The surface this binder covered lay along a pair of β-strands, with a charged loop at one end and helices on either side. It belonged to the Ras-associating domain of human Arf-GAP with Rho-GAP domain, ANK repeat and PH domain-containing protein 2, and the binder was an antibody Fv. Nothing here was made or measured: structures and outcomes alike were computed.

The target sequence was: GDLLIEVYVERKEPDCSIIIRISPVMEAEELTNDILAIKNIIPTKGDIWATFEVIENEELERPLHYKENVLEQVLRWSSLAEPGSAYLVVKRFLT

The starting antibody was: VH: EVTLKESGPALVKPTQTLTLTCTFSGFSPSDGTIFDGWIRQPPGKALEWLANILWSGNKVYNPSLKNRLTISKDTSKNQVVLTMTNMDPVDTATYYCARLDIRERIVWGQGTMVTVSS VL: DIQMTQSPSSLSASVGDRVTITCLASEDVYDLLAWYQQKPGKAPKLLIYAADKLASGVPSRFSGSGSGTDYTLTISSLQPEDFATYYCQQYTSRSTTFGGGTKVEIK

Backbone model:
């Protein structure tokens, strides 16, 4: 069934997250678009927004591929040495 | 099935610090938590949210009580702790802890009555 | 934070009546909304979660509806045991805020 997740918008700050319900089949592009809609963000020309996975204690930050399953990635965090170091953030690519 | 139990003093004197502990049992490591939180209810009054601590470690406090509240968690003991400073008789209430998990299950403790009186 | 305005604050109704209680959020809560029943001297009991999903063991005369900012709890045929205070709660933001409550009195 559906699961809840915490997602950051633009920055990893305590006041920049929201809780969102995701389906087992939700892809990263859909999450990105849902977050933009919830926050009333209209992308400006040239901006490319994506969902990024960040694992701070491993110094990893990567954009999820747009077809990537969001729930599968979040569930894998339970096997990390520090699961609390991982998060999702919806933000722009820097060009 | 997860069970929550509040513990702490039933009687606190004005100006003292209240420390409440919520102990969690009956959960699986695969059961993800979104947040744990504290709610209070003065006799005859509405429910009032106090504080949440998210799985991420983010802490959020009721703005009207922010300077008096501290929430923390100890995952090794399966506990969430609330500290409230400078207690006053108006803080007399039943205090509850609650959990929201990733499967959208909401579970409350049975509550503990705290009386603030000389 | 998201403010929850609950109306009415109290009502009186007869056994068998349809009762509706409204919860208005200051911004969209995306169906992350719960309803609770609380009887005097007891802890709150979850009735509805996810705006419209019935919690385990709750009678089918209770139902939740709404979306966006407007949510409603309906009791289709009020029973004597439904005398209680009802609260809505949003859980979409990091904070979890409650409505002010609706006291339902049975004539």
């Amino acid at each position: 069934g559906d699961l809840l997740i915490e997602v950051y918008v633009e920055r990893k700050e305590p006041d920049c997250s929201i809780i969102i319900r995701i389906s087992p089949v939700m892809e990263a592009e859909e999450l990105t678009n849902d977050i933009l809609a919830i926050k009333n963000i209209i992308p400006t020309k040239g901006d490319i927004w994506a969902t990024f996975e960040v694992i701070e204690n491993e110094e990893l930050e990567r954009p999820l591929h747009y077809k990537e399953n969001v729930l599968e990635q979040v569930l894998r965090w339970s096997s990390l040495a520090e699961p609390g170091s991982a998060y999702l953030v919806v933000k722009r690519f820097l060009t | 099935e997860v069970t929550l139990k509040e513990s702490g003093p039933a009687l606190v004197k004005p100006t003292q610090t209240l420390t409440l502990t919520c102990t969690f049992s009956g959960f699986s490591p695969s059961d993800g938590t979104i947040f744990d939180g504290w709610i209070r209810q003065p006799p005859g009054k509405a429910l009032e949210w106090l504080a949440n601590i998210l799985w991420s470690g983010n802490k959020v406090y009721n703005p009207s009580l922010k300077n008096r509240l501290t929430i923390s968690k100890d995952t090794s003991k399966n506990q969430v702790v609330l500290t409230m400073t400078n207690m006053d008789p108006v803080d007399t209430a039943t205090y509850y802890c609650a959990r929201l998990d990733i499967r959208e299950r909401i579970v409350w403790g049975q509550g503990t009555m705290v009386t603030v009186s000389s | 934070d998201i403010q929850m305005t609950q109306s009415p604050s109290s009502l009186s109704a007869s056994v068998g009546d349809r009762v509706t209680i409204t919860c208005l959020a200051s911004e969209d809560v995306y169906d992350l909304l719960a309803w609770y029943q609380q009887k005097p001297g007891k802890a709150p009991k979850l009735l509805i979660y996810a705006a419209d999903k019935l919690a385990s063991g709750v009678p089918s005369r209770f139902s939740g509806s709404g979306s966006g900012t407007d949510y409603t709890l309906t009791i289709s045929s009020l029973q004597p045991e439904d005398f209680a205070t009802y609260y809505c709660q949003q859980y979409t933001s990091r904070s979890t805020t409650f409505g002010g409550g609706t006291k339902v009195e049975i004539k």

I'll mark antibody residues HC for the heavy chain and LC for the light chain, so residues with neither label are the target's. Numbering runs sequentially along each chain and follows no antibody scheme.

At the start, the third HC loop lay against L3 and L4, with HC E104 forming a salt bridge to R21. The first HC loop covered L4 and I19, and the second hydrogen-bonded to E6 and Y8. The LC reached P14, R21 and I38. Each variant was compared with the best design up to that point, which I'll call the working design.

From what the model said, HC G32L + HC W55F + LC S95R likely had little effect on binding. HC L32 rested against V74, L75 and S78, where glycine had made no lasting contact. HC F55 sat on P83, whereas tryptophan had sat on G84, and LC R95 gained a salt bridge to D15. Meanwhile, HC N58 let go of E6 and P14. The new contacts brought no net gain, and the start remained the working design.

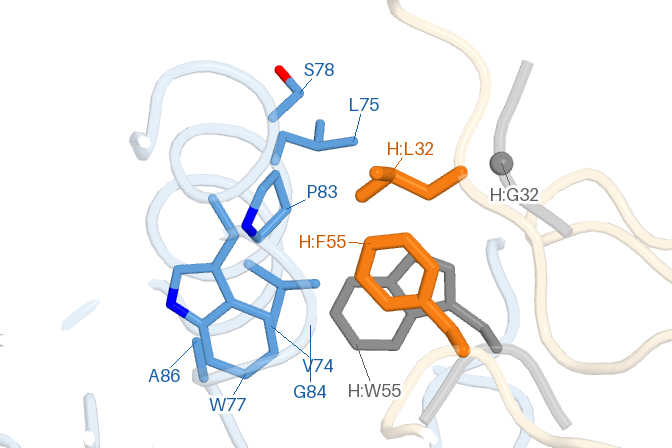
Here are HC G32L + HC W55F near V74, L75, S78, P83 and G84, with old side chains in gray, new ones in orange and target residues in blue. These views use one predicted model apiece and draw its polar contacts as dashes; the text follows the consensus of the predictions, so the two can differ.

Relative to the working design, HC I102Y probably made the predicted interaction weaker. Tyrosine, like isoleucine, leaned on L3 and kept the main-chain hydrogen bond with L4, so the larger ring found no new partner. Elsewhere, LC D31 lost its bond to R21 while LC R94 gained a salt bridge to D15. These contacts offered no clear explanation, and isoleucine stayed.

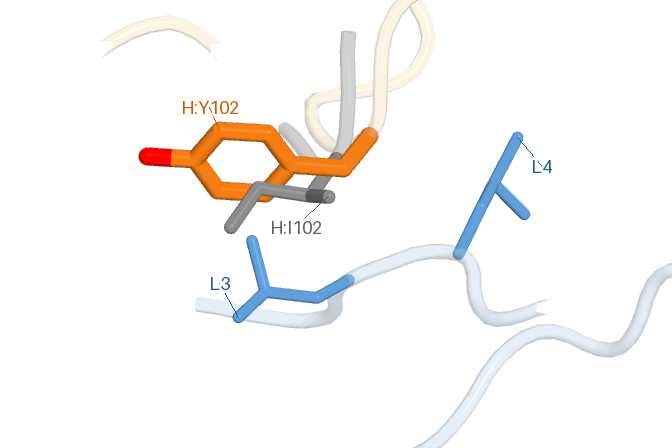
HC I102Y is shown beside target L3 and L4.

Between the working design and the HC S30G + HC W55F + HC S56T variant, the better predicted binder was the working design, by a wide margin. Beforehand, HC W55 had touched G84, HC S56 had hydrogen-bonded to E6, and HC S30 had lacked a consistent partner. The variant could not be placed reliably on the target, so I can neither describe its contacts nor blame any one substitution.

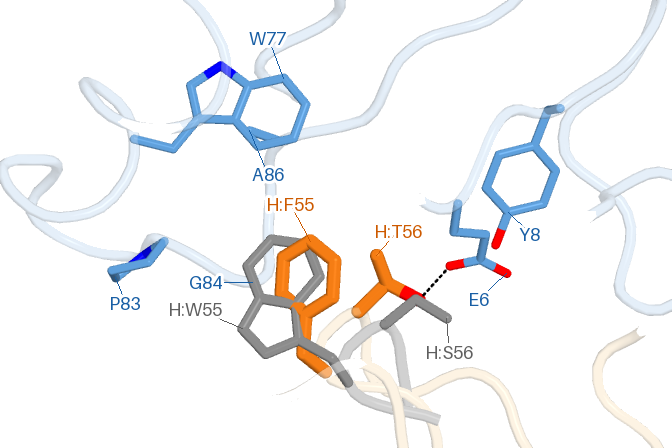
This view shows HC W55F + HC S56T with target E6, Y8, P83 and G84.

With HC G32L + HC N58Q + HC I106F, the antibody was expected to bind less strongly. Neither HC position 32 nor 106 engaged the target steadily, before or after. In the second HC loop, asparagine had bonded to both E6 and Y8, whereas the longer glutamine held only Y8 and left P14. That may have been a poorer fit, though the other substitutions could also have contributed. None was kept.

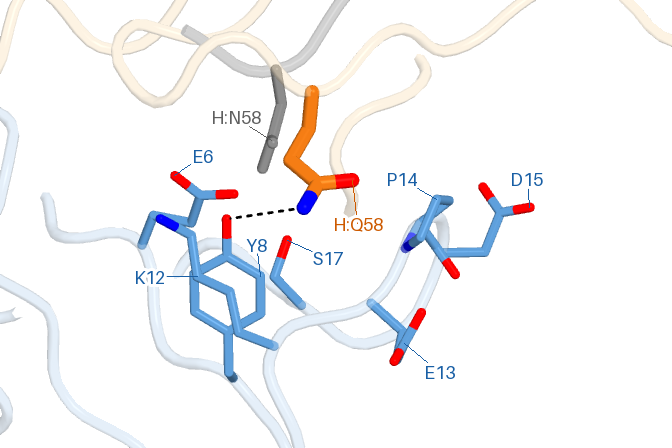
HC N58Q appears with target E6, Y8 and the loop from K12 to D15.

According to the model, HC G32L + HC L54M + HC W55F likely enhanced binding a great deal. HC L32 gave the first loop a hold on helical V74 and S78 that glycine had lacked. HC M54 lay against E6, as leucine had, and HC F55 covered P83 as well as G84. Nearby, HC S56 and HC N58 settled against Y8, and the HC S56 backbone bonded to K12, although HC N58 lost its bond to E6. Flexible methionine may have helped the second loop seat itself, but this comparison alone could not divide the credit. The variant became the working design.

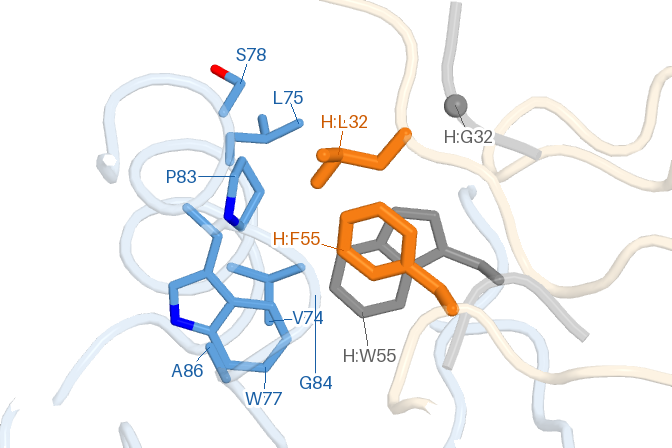
HC G32L + HC W55F are drawn with target V74, S78, P83 and G84.

Compared with that new working design, LC S95R made the modelled interaction neither stronger nor weaker. Serine, in the third LC loop, had no regular partner, and arginine again paired with D15. Surface salt bridges often barely repay the cost of shedding water and ordering a long side chain, which may have applied here. It was not kept. Notice, though, that this variant differed from the very first only by HC L54M, which pointed to methionine as important in that setting.

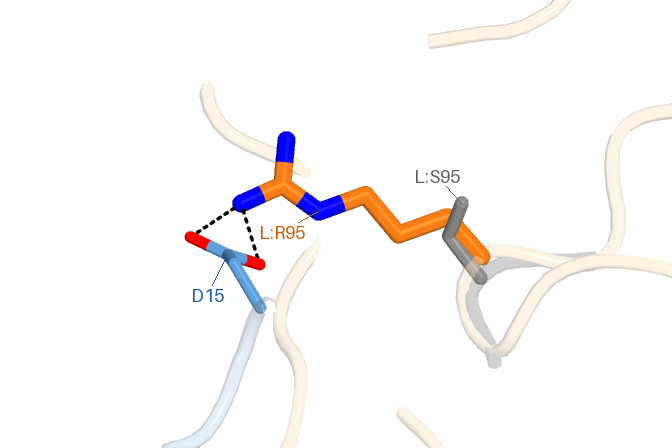
LC S95R is shown next to target D15.

Of the working design and the HC I34W + LC T92F variant, the model favored the working design. HC I34 had nestled among L4, I5 and I19. Tryptophan kept these, bonded to the L4 backbone and extended to E6, V74 and W77. LC F92 preserved threonine's main-chain bond with I19 and added I18 and I38. However, HC S56 lost its bond to E6, HC N58 its packing against Y8, and HC R103 its contact with L3. Perhaps the added bulk unsettled the neighboring loops, although neither substitution was tried alone.

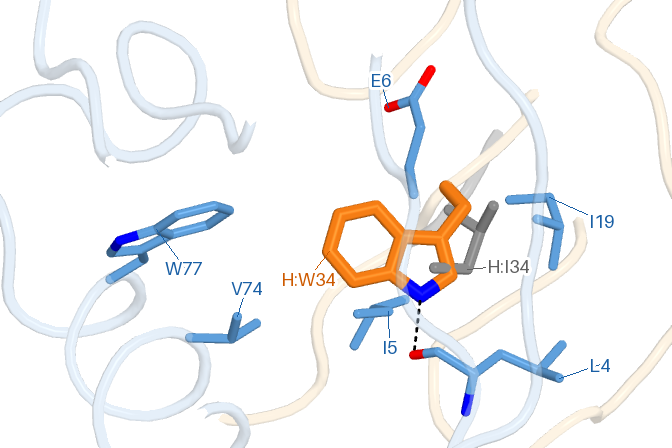
HC I34W is drawn among target L4, I5, E6, I19, V74 and W77.

When the antibody carried HC S56R, it was predicted to bind less strongly. The small serine had hydrogen-bonded to E6 and Y8 and, through its backbone, to K12. Arginine gave up those bonds, reaching instead to the backbone of G84, S85 and A86 and forming a salt bridge with target E56. It also brought its positive charge close to K12. I would infer that repulsion and the lost local bonds outweighed the longer reach.

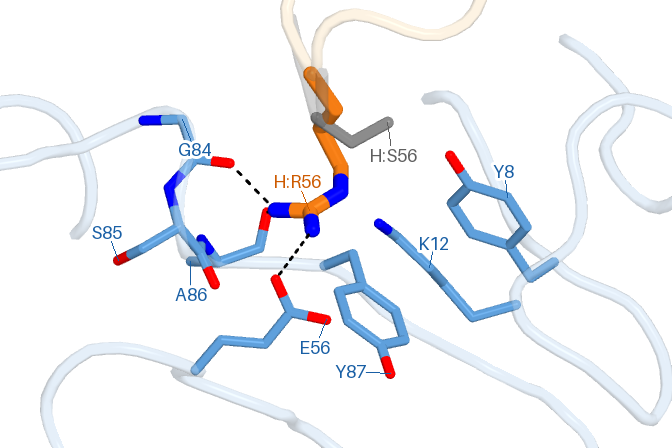
HC S56R appears with target Y8, K12, E56 and the stretch from G84 to Y87.

By the model's account, HC F35M + HC D101F likely diminished binding. The ring of HC F35 had rested on I19, which methionine only grazed. In the third HC loop, phenylalanine at 101 made no more of L4 than aspartate had. HC L32 also came away from V74 and S78, and HC I34 from I5. Thinner hydrophobic packing was a plausible cause, though either substitution could have been responsible.

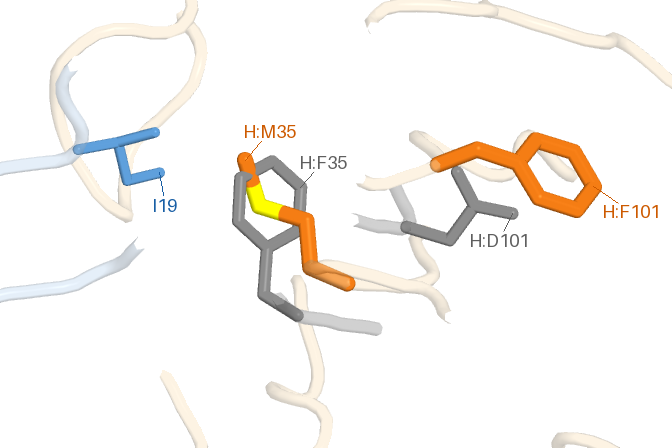
HC F35M + HC D101F are shown with target I19.

Against the working design, HC I102W left the predicted interaction about as strong as before. Tryptophan retained isoleucine's contact with L3 and its main-chain bond with L4, and stretched to V74 and L75. At the same time, HC L32 lost V74 and S78. One grip on that helix seemed to have been traded for another, and the working design stood.

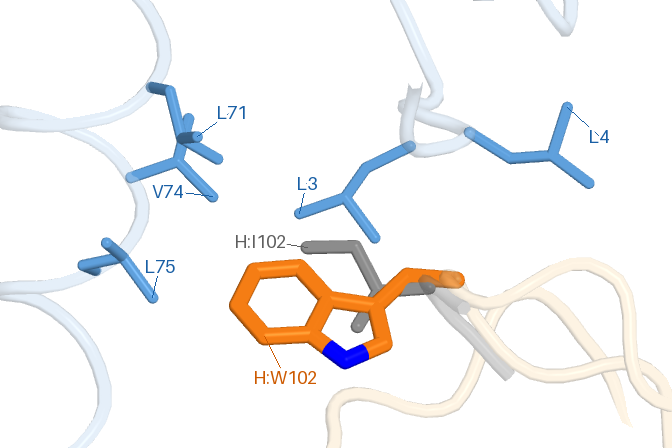
HC I102W is drawn with target L3, L4, V74 and L75.

Of the two, the working design and the HC N58Y variant, the better computed binder was the working design. Asparagine had hydrogen-bonded to Y8 while touching P14. Tyrosine spread across Y8, K12, E13 and P14 and bonded to the K12 backbone, but the bond to Y8 disappeared, as did the contacts of HC M54 and HC S56 with E6. Together with the glutamine variant, this suggested that larger side chains fitted poorly here.

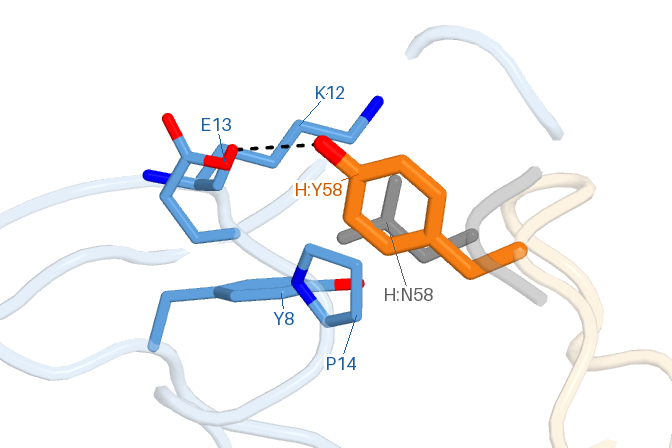
HC N58Y is shown beside target Y8, K12, E13 and P14.

Given HC S30G + HC S56T, the antibody was expected to bind more strongly. HC position 30 only brushed S78, as either serine or glycine. HC T56 kept serine's contacts with Y8 and K12 but not the bond to E6, so the contacts did not explain the gain. Glycine's freedom or threonine's branching might have favored a useful loop shape. Both were carried forward. Remember that this pair had fared very badly alongside HC W55F when HC G32L and HC L54M were absent, so the background evidently mattered.

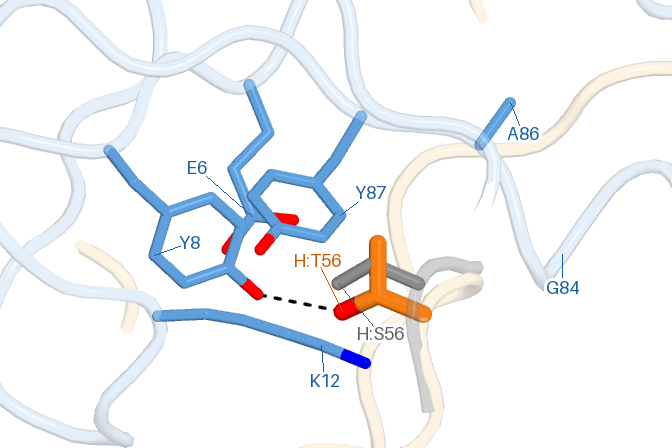
HC S56T appears among target E6, Y8, K12 and G84.

From what the model said, LC R94P likely enhanced binding. Arginine had lain against D15, while proline only skimmed E6, S17 and I19. Elsewhere, HC V60 closed onto P14 and LC Y30 onto I18. Because proline restricts the backbone, the benefit may have come from shaping the third LC loop and letting other residues approach. This substitution joined the working design.

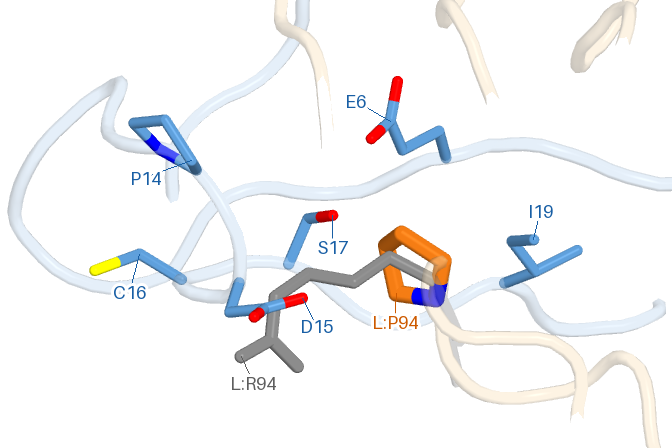
LC R94P is drawn with target E6, P14, D15, S17 and I19.

Relative to that working design, HC M54F + HC T56S made no appreciable difference to predicted binding. Phenylalanine kept methionine's contact with E6 and added I19. Serine regained the bond to E6 and still bonded to Y8 and K12, but lacked threonine's packing against Y8. The substitutions may each have been neutral or may have cancelled out, and neither was retained.

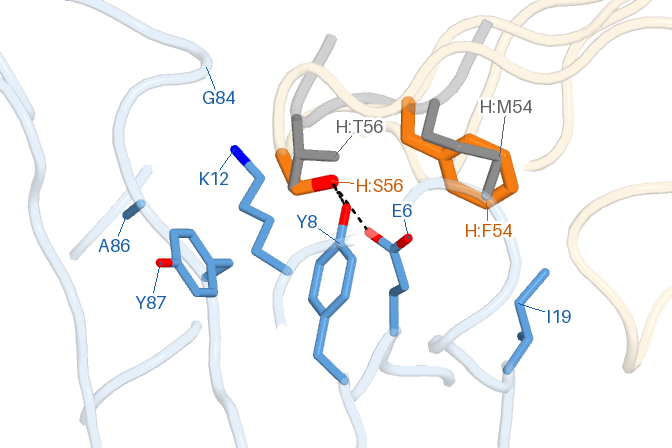
HC M54F + HC T56S are shown with target E6, Y8, K12 and I19.

The best design overall therefore carried HC S30G + HC G32L + HC L54M + HC W55F + HC S56T + LC R94P. It was predicted to bind far better than the start, with a confidently modelled interface.

Its sequence was: VH: EVTLKESGPALVKPTQTLTLTCTFSGFSPGDLTIFDGWIRQPPGKALEWLANIMFTGNKVYNPSLKNRLTISKDTSKNQVVLTMTNMDPVDTATYYCARLDIRERIVWGQGTMVTVSS VL: DIQMTQSPSSLSASVGDRVTITCLASEDVYDLLAWYQQKPGKAPKLLIYAADKLASGVPSRFSGSGSGTDYTLTISSLQPEDFATYYCQQYTSPSTTFGGGTKVEIK

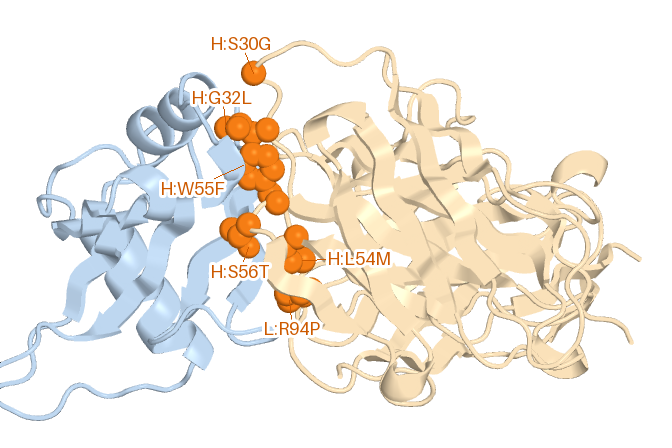
The whole final complex is shown with the target in pale blue, the antibody in pale orange and side chains that differ from the start as orange spheres.

So what did this target want? The predictions favored hydrophobic cover over L4, I5 and I19, supplied by HC I34, HC F35, HC L100 and LC L32. Main-chain bonds from HC I102 to L4 and from LC T92 to I19 flanked that patch, with acidic HC E104 meeting R21 and aromatic LC Y30 covering I18 and I38. Toward the helices, they favored leucine at HC 32 and phenylalanine at HC 55, in combination with methionine at HC 54 against E6. Around Y8 they preferred compact polar residues, threonine or serine at HC 56 and asparagine at HC 58. Proline at LC 94 helped despite little direct contact, and glycine at HC 30 was favored together with HC T56.

The predictions argued against a long positive side chain beside K12, a bulky residue at HC 58, and the combinations that enlarged HC 34 or removed the ring at HC 35. A bigger ring at HC 102 or an extra salt bridge to D15 bought nothing. Above all, they favored side chains that fitted together across the loops over those that simply touched more of the target.